# Mutations in a nanobody designed against a DUF6916 domain

The target was a bacterial DUF6916 domain-containing protein.

Target sequence: MLDTVKRKDFAKHLKETFHVQADLPEPLAFKLIEVNKLGSKKKKGEKGRRPFSVIFRGPADRILPQRIYQVSHKKMGTFDLFLVPVGQDAHGIQYEALFT

Starting nanobody (both chains numbered sequentially): QVQLVESGGGLVQAGDSLRLSCAASGRNFSDYIYGWFRQALGKEREFVAVIDLIVDRTYYTDSVKGRFTISRDNAKNTVYLQMNSLKPEDTAVYYCARDRGGFTANPVSEKEYAYWGQGTQVTVSS

In silico complex, binder last:
Amino acid sequence: MLDTVKRKDFAKHLKETFHVQADLPEPLAFKLIEVNKLGSKKKKGEKGRRPFSVIFRGPADRILPQRIYQVSHKKMGTFDLFLVPVGQDAHGIQYEALFT
Amino acid sequence: QVQLVESGGGLVQAGDSLRLSCAASGRNFSDYIYGWFRQALGKEREFVAVIDLIVDRTYYTDSVKGRFTISRDNAKNTVYLQMNSLKPEDTAVYYCARDRGGFTANPVSEKEYAYWGQGTQVTVSS
Repeated sequence: MLDTVKRKDFAKHLKETFHVQADLPEPLAFKLIEVNKLGSKKKKGEKGRRPFSVIFRGPADRILPQRIYQVSHKKMGTFDLFLVPVGQDAHGIQYEALFT
Repeated sequence: QVQLVESGGGLVQAGDSLRLSCAASGRNFSDYIYGWFRQALGKEREFVAVIDLIVDRTYYTDSVKGRFTISRDNAKNTVYLQMNSLKPEDTAVYYCARDRGGFTANPVSEKEYAYWGQGTQVTVSS
């Protein structure tokens, strides 16, 4: 699944809710707030997909530790994603997932 | 087709430093993701530090943040792990690994790594 996913697949779900299983009775609601191109424009050793990252916003009352989490979305299904807390603001905690 | 050779392990006392090296053979050294993993006796192998040379990102397991630093020397095709303020719980066999060369979203998962060194023992006495 994630081996073939592209930045565009995430980009069409901007502002949509993803559910993150964090060893709690209910999954946490994360909002996809950014989809970013990464890396140089030159590709090396690999053809096809350019590196990209996505930023989720999670609840403000809890900072999840960096970890691989089971993440689900109504259209994209269920997959494992390494999420790293990278910031916070009044709306919540930002988490980065890197596709590289 | 790639060979990874670790060196620099040994027996040290708590508080000491060690620098591990991982010499990688093959071409296109900087097109890959490299990781250090460790396995303590009786435990599953765990990620320690990852360096993604493609996008210049590093990740560390929480127990080593601030103490360990992953780095590289492109001219020598070598990845390093500088381990400072060593603790007895850092005792393990340390493995260098390189990813399979495809895209991944889980660079800290050992399942993404196709090539592994033989390991180097680090023992930290109290």

All structures and effects on binding were computed, not measured.

## 1. Positions 55 and 101

The first variant changed nanobody valine 55 to proline and glycine 101 to aspartate. Val55, in CDR2, rested against target Pro51 and Leu98; Gly101, in CDR3, had no stable contact. Predicted binding fell relative to the starting design, which remained the baseline. Neither new residue engaged the target, and nanobody Phe103 shifted from target Arg49 to Gly48. Although nanobody Ile54 settled against target Pro51, losing the valine's hydrophobic contacts probably contributed.

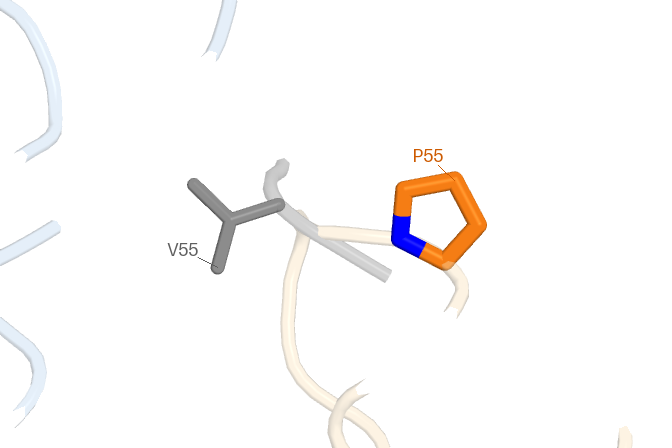
Valine 55 to proline, with the old binder overlaid on the new pose (old side chain gray, new orange; target residues, blue elsewhere, are too distant to appear). Throughout, dashed lines are the polar contacts of just the one model drawn; some don't hold up in repeat predictions, and the text doesn't count them.

## 2. Positions 54 and 108

Isoleucine 54 (CDR2), which grazed target Pro51 and Thr100, was changed to leucine, and valine 108 (CDR3), which lay against target Ile68 and Phe82, to glycine. The pair produced a large loss in predicted binding. No reliable pose emerged, perhaps because glycine left that hydrophobic patch uncovered.

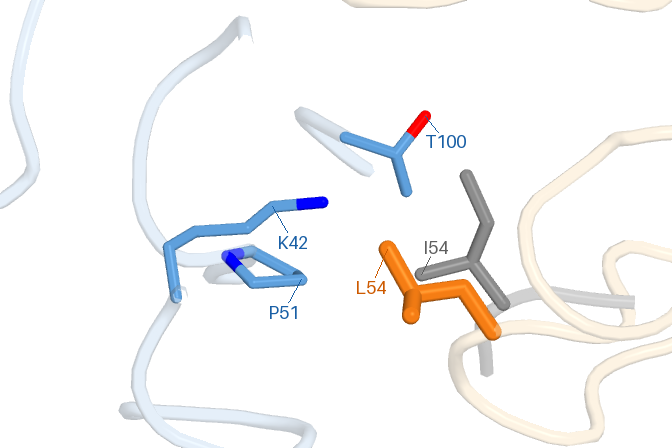
Isoleucine 54 to leucine, with target Lys42, Pro51 and Thr100.

## 3. Positions 57 and 109

This variant changed arginine 57 (CDR2) to serine and serine 109 (CDR3) to asparagine. Arg57 formed a salt bridge with target Glu96 and leaned on Leu98, while Ser109 brushed target Ile68. The nanobody was predicted to bind far less tightly, and its placement became uncertain. A short, neutral serine could not have preserved the salt bridge, a plausible cause.

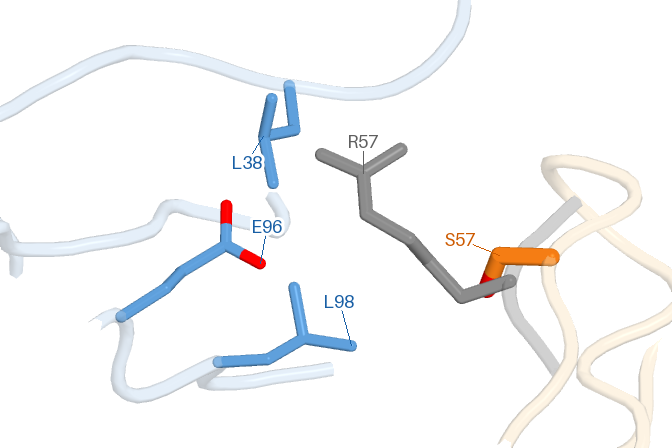
Arginine 57 to serine, overlaid on the earlier pose, with target Leu38, Glu96 and Leu98.

## 4. Position 31

Aspartate 31, a CDR1 residue without lasting target contact, was changed to glycine. Modelled binding moved neither up nor down appreciably, and the baseline was retained. Gly31 was equally unengaged, suggesting that the aspartate contributed little.

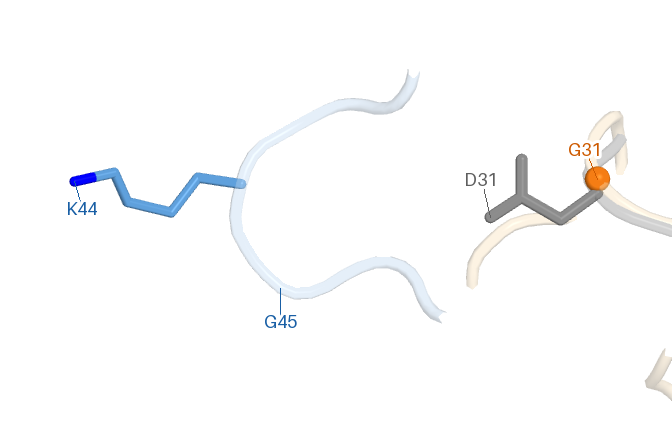
Aspartate 31 to glycine, with target Lys44 and Gly45.

## 5. Positions 31 and 54

Aspartate 31 to serine was combined with isoleucine 54 to arginine. Only the isoleucine had touched the target, lightly, at Pro51 and Thr100. The mutations produced a steep drop in computed binding and left no dependable pose. Since position 31 had tolerated glycine, the arginine was the likelier cause, bringing positive charge near a basic target loop.

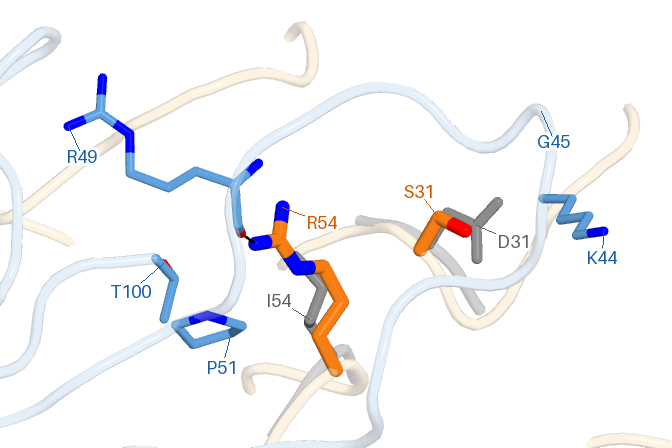
Isoleucine 54 to arginine and aspartate 31 to serine, with target Lys44, Gly45, Arg49, Pro51 and Thr100.

## 6. Positions 59 and 106

Tyrosine 59 (CDR2) was changed to threonine and asparagine 106 (CDR3) to proline. Tyr59 covered target Phe82, Val84 and Leu98; Asn106 met target Ile68 and hydrogen-bonded to the backbone of Asp80 and Phe82. Much weaker binding was predicted, with no convincing pose. Threonine lacks the ring's breadth and proline cannot donate hydrogen bonds, so either could have been responsible.

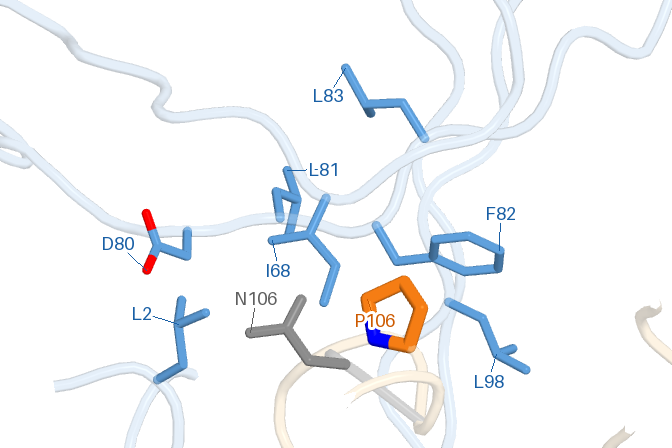
Asparagine 106 to proline, overlaid on the earlier pose, with the target's Ile68 and Asp80 to Leu83.

## 7. Position 101

Glycine 101, which made no persistent contact, was changed to tyrosine alone. Predicted binding moved sharply downward, and the pose was unresolved. Lost contacts could not explain this; CDR3 may need glycine's small size or backbone freedom here, which would also fit the decline with aspartate in variant 1.

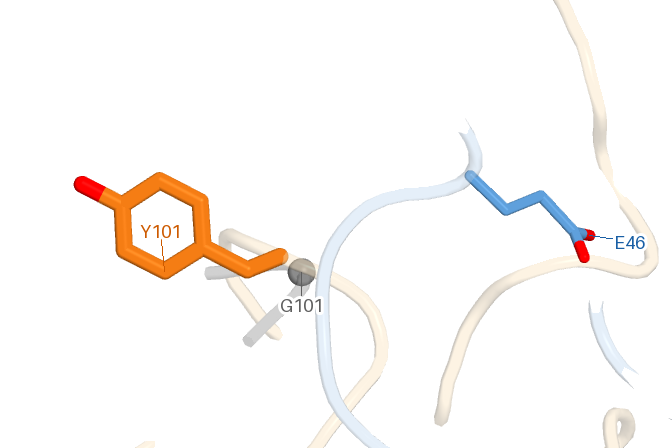
Glycine 101 to tyrosine, with target Glu46.

## 8. Positions 57 and 101

Arginine 57, the partner of target Glu96 and Leu98, was changed to histidine, and the noncontacting glycine 101 to leucine. This produced a large computed loss in binding, without a trustworthy pose. Histidine is shorter and mostly uncharged, and leucine may have constrained the loop; their effects were inseparable.

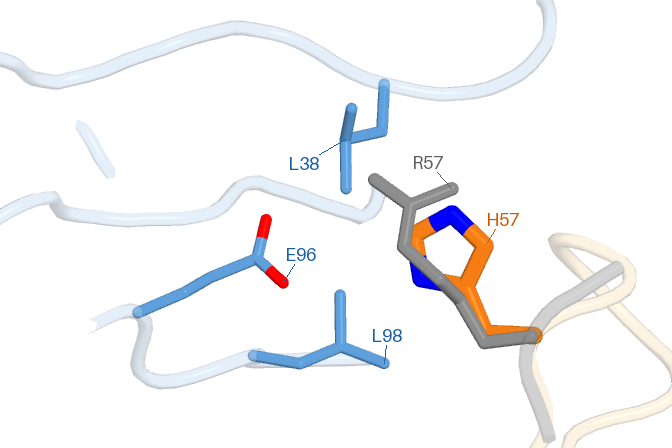
Arginine 57 to histidine, with target Leu38, Glu96 and Leu98.

## 9. Positions 54 and 59

Isoleucine 54 to valine altered a marginal contact with target Pro51 and Thr100, while tyrosine 59 to leucine replaced the ring over target Phe82, Val84 and Leu98. The variant was expected to bind far more weakly and could not be placed reliably. Hydrophobicity alone may not substitute for a flat aromatic surface, although the valine could also have contributed.

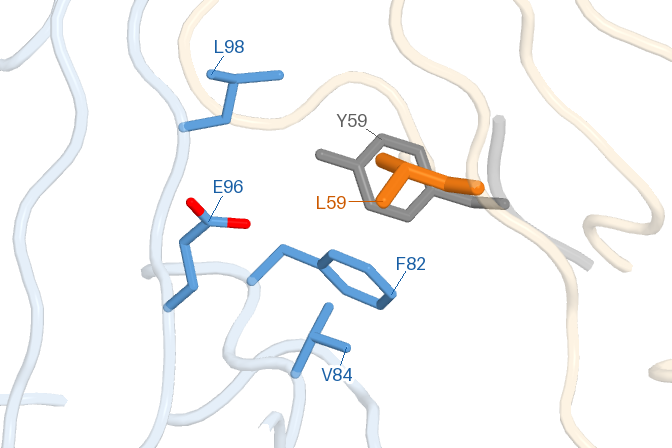
Tyrosine 59 to leucine, with target Phe82, Val84, Glu96 and Leu98.

## 10. Positions 31 and 107

The unengaged aspartate 31 was changed to tyrosine, and proline 107 (CDR3), which sat against target Phe82, to valine. Modelled binding declined, and the pose was uncertain. Proline's rigidity may have held neighboring contact residues in place, but its role was not isolated.

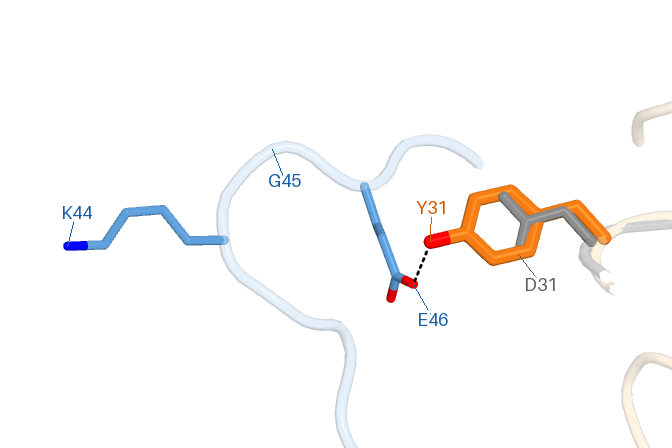
Aspartate 31 to tyrosine, with target Lys44, Gly45 and Glu46.

## 11. Positions 31 and 57

Aspartate 31 to glutamine, at a position free of stable contacts, accompanied arginine 57 to histidine, at the salt bridge to target Glu96. Together they produced a severe loss in predicted binding. No credible pose remained. With Gly101 intact this time, the result pointed more directly to a need for the arginine.

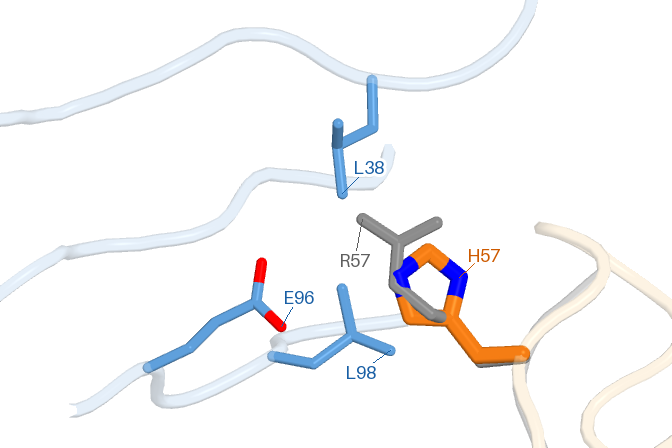
Arginine 57 to histidine, beside target Leu38, Glu96 and Leu98.

## 12. Positions 103 and 108

In CDR3, phenylalanine 103 was changed to tyrosine and valine 108 to proline. The former contacted target Arg49 and Thr100, the latter Ile68 and Phe82. The nanobody was predicted to bind much less tightly and had no well-defined pose. A second consecutive proline may have distorted the loop, or the added hydroxyl may have fitted poorly.

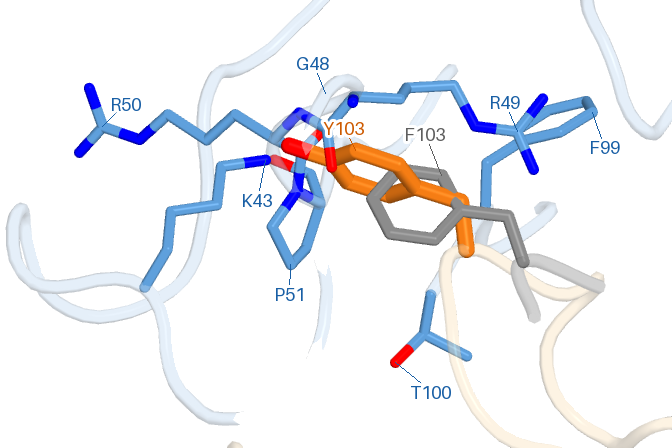
Phenylalanine 103 to tyrosine, overlaid on the earlier pose, with the target's Gly48 to Pro51, Phe99 and Thr100.

## 13. Positions 31 and 105

Aspartate 31, lacking a target partner, was changed to tyrosine, and alanine 105 (CDR3), which touched target Phe99, to isoleucine. Computed binding moved downward. Yet contacts were gained: Tyr31 reached target Lys43, Ile105 added target Leu2, and nanobody Val55 added target Leu38 and Thr100. These did not explain the decline, although isoleucine may have crowded a site suited to alanine.

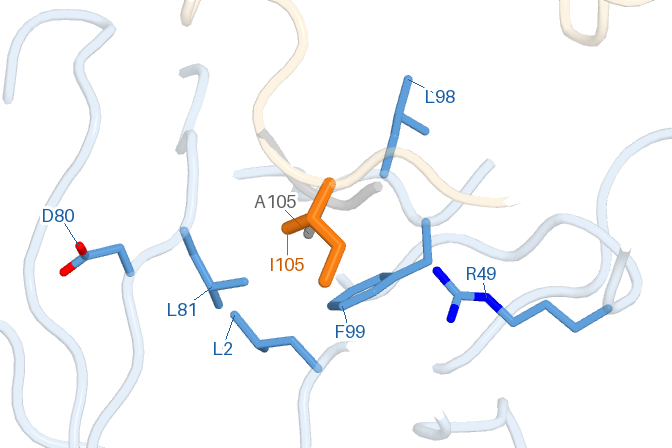
Alanine 105 to isoleucine, with target residues including Leu2, Leu81 and Phe99.

## 14. Positions 57 and 106

Arginine 57 to valine and asparagine 106 to valine replaced the polar partners of target Glu96 and of the Asp80 and Phe82 backbone, respectively. They produced a large predicted loss in binding, and no pose was dependable. Valine's side chain can supply neither charge nor hydrogen bonds, which probably mattered.

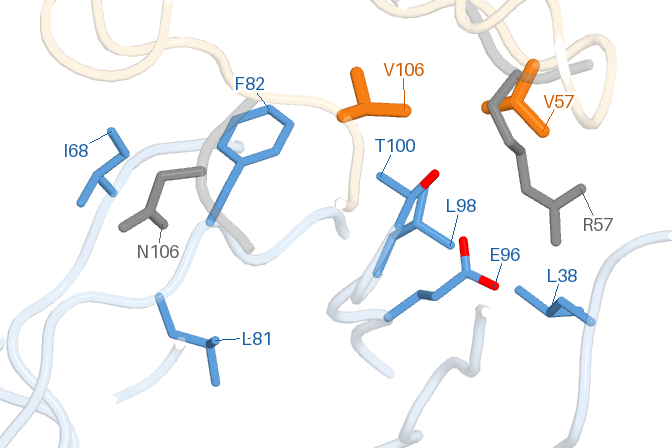
Asparagine 106 and arginine 57 to valine, overlaid on the earlier pose, with target residues including Ile68, Phe82 and Glu96.

## 15. Positions 103 and 108

Phenylalanine 103, against target Arg49 and Thr100, was changed to leucine, and valine 108, against target Ile68 and Phe82, to isoleucine. The variant was predicted to bind more tightly and became the baseline. Both positions kept their partners, and Leu103 added target Phe99. Nanobody Ile54 and Val55 settled against target Thr100, with Val55 also reaching Leu38. Isoleucine may have filled its patch better, or losing the ring may have allowed closer seating.

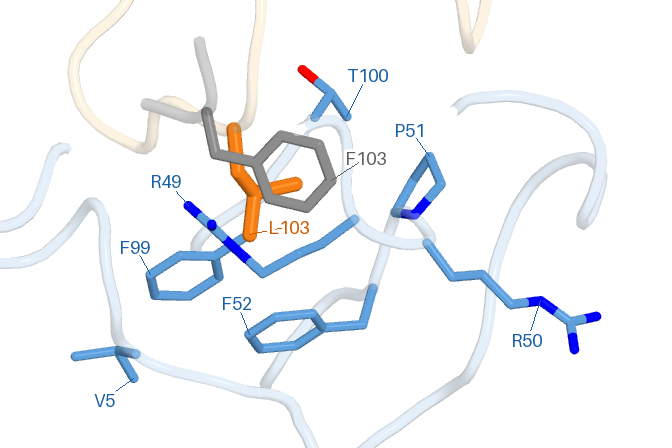
Phenylalanine 103 to leucine, with target residues including Arg49, Phe99 and Thr100.

## 16. Positions 103 and 114

Leucine 103, contacting target Arg49, Phe99 and Thr100, was changed to glycine, and the noncontacting alanine 114 (CDR3) to aspartate. Modelled binding rose, and both mutations entered the baseline. Gly103 only skimmed target Thr100, and Asp114 stayed unengaged. Nanobody Thr104 gained a further backbone hydrogen bond to target Thr100, and Ala105 reached target Leu2, although the Ile54 contact with Thr100 and the Val55 contact with Leu38 lapsed. Reduced bulk may have let the loop approach more closely, but an indirect effect of Asp114 remained possible.

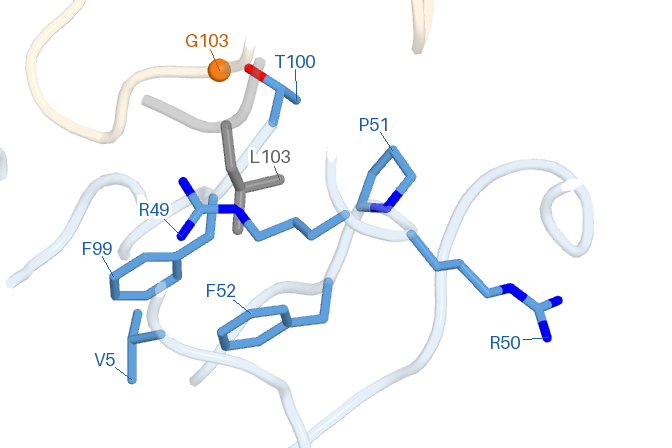
Leucine 103 to glycine, with target residues including Arg49, Phe99 and Thr100.

## 17. Position 102

Glycine 102, a CDR3 residue with no stable contact, was changed to lysine. This produced a gain in predicted binding and was carried forward. Lys102 lightly touched target Asp3, while the extra hydrogen bond from nanobody Thr104 disappeared. Charge attraction may have helped, but no salt bridge was modelled, and the contacts explained little.

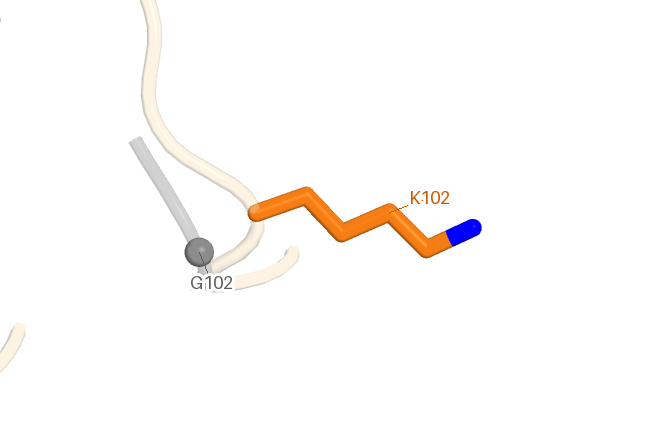
Glycine 102 to lysine, with no target residue near enough to be drawn.

## What the predictions favored

Variant 17 was the best design overall, carrying Lys102, Gly103, Ile108 and Asp114. Its interface was confidently modelled, and its predicted binding far exceeded that of the start.

Final nanobody: QVQLVESGGGLVQAGDSLRLSCAASGRNFSDYIYGWFRQALGKEREFVAVIDLIVDRTYYTDSVKGRFTISRDNAKNTVYLQMNSLKPEDTAVYYCARDRGKGTANPISEKEYDYWGQGTQVTVSS

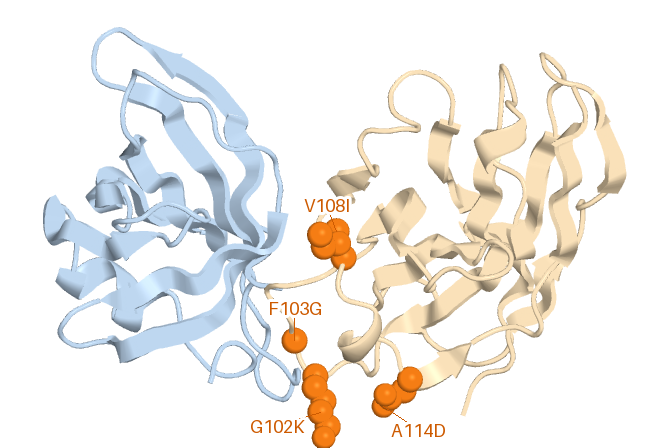
The final complex, with the target pale blue, the binder pale orange and mutated side chains as orange spheres.

The predictions favored hydrophobic coverage of the target's strands: nanobody Tyr59 over Phe82 and Val84, Pro107 against Phe82, Ile108 against Ile68 and Phe82, and a small Ala105 beside Phe99 and Leu2. Nanobody Val55 bridged target Pro51, Leu98 and Thr100.

Polar anchors accompanied this packing. Nanobody Arg57 paired with target Glu96, and Asn106 bonded to the target backbone at Asp80 and Phe82. Nanobody Asp52 and the Thr104 backbone held the target's terminal Thr100, and the Tyr60 backbone bonded to target Gln66; these nanobody residues were never mutated.

Within CDR3, the predictions favored glycine at 101 and lysine at 102, and required no side chain at 103. They argued against replacing Ile54, Val55, Arg57, Tyr59, Asn106 or Pro107, enlarging Ala105, or placing glycine or proline at 108, although all these cautions rested on paired mutations.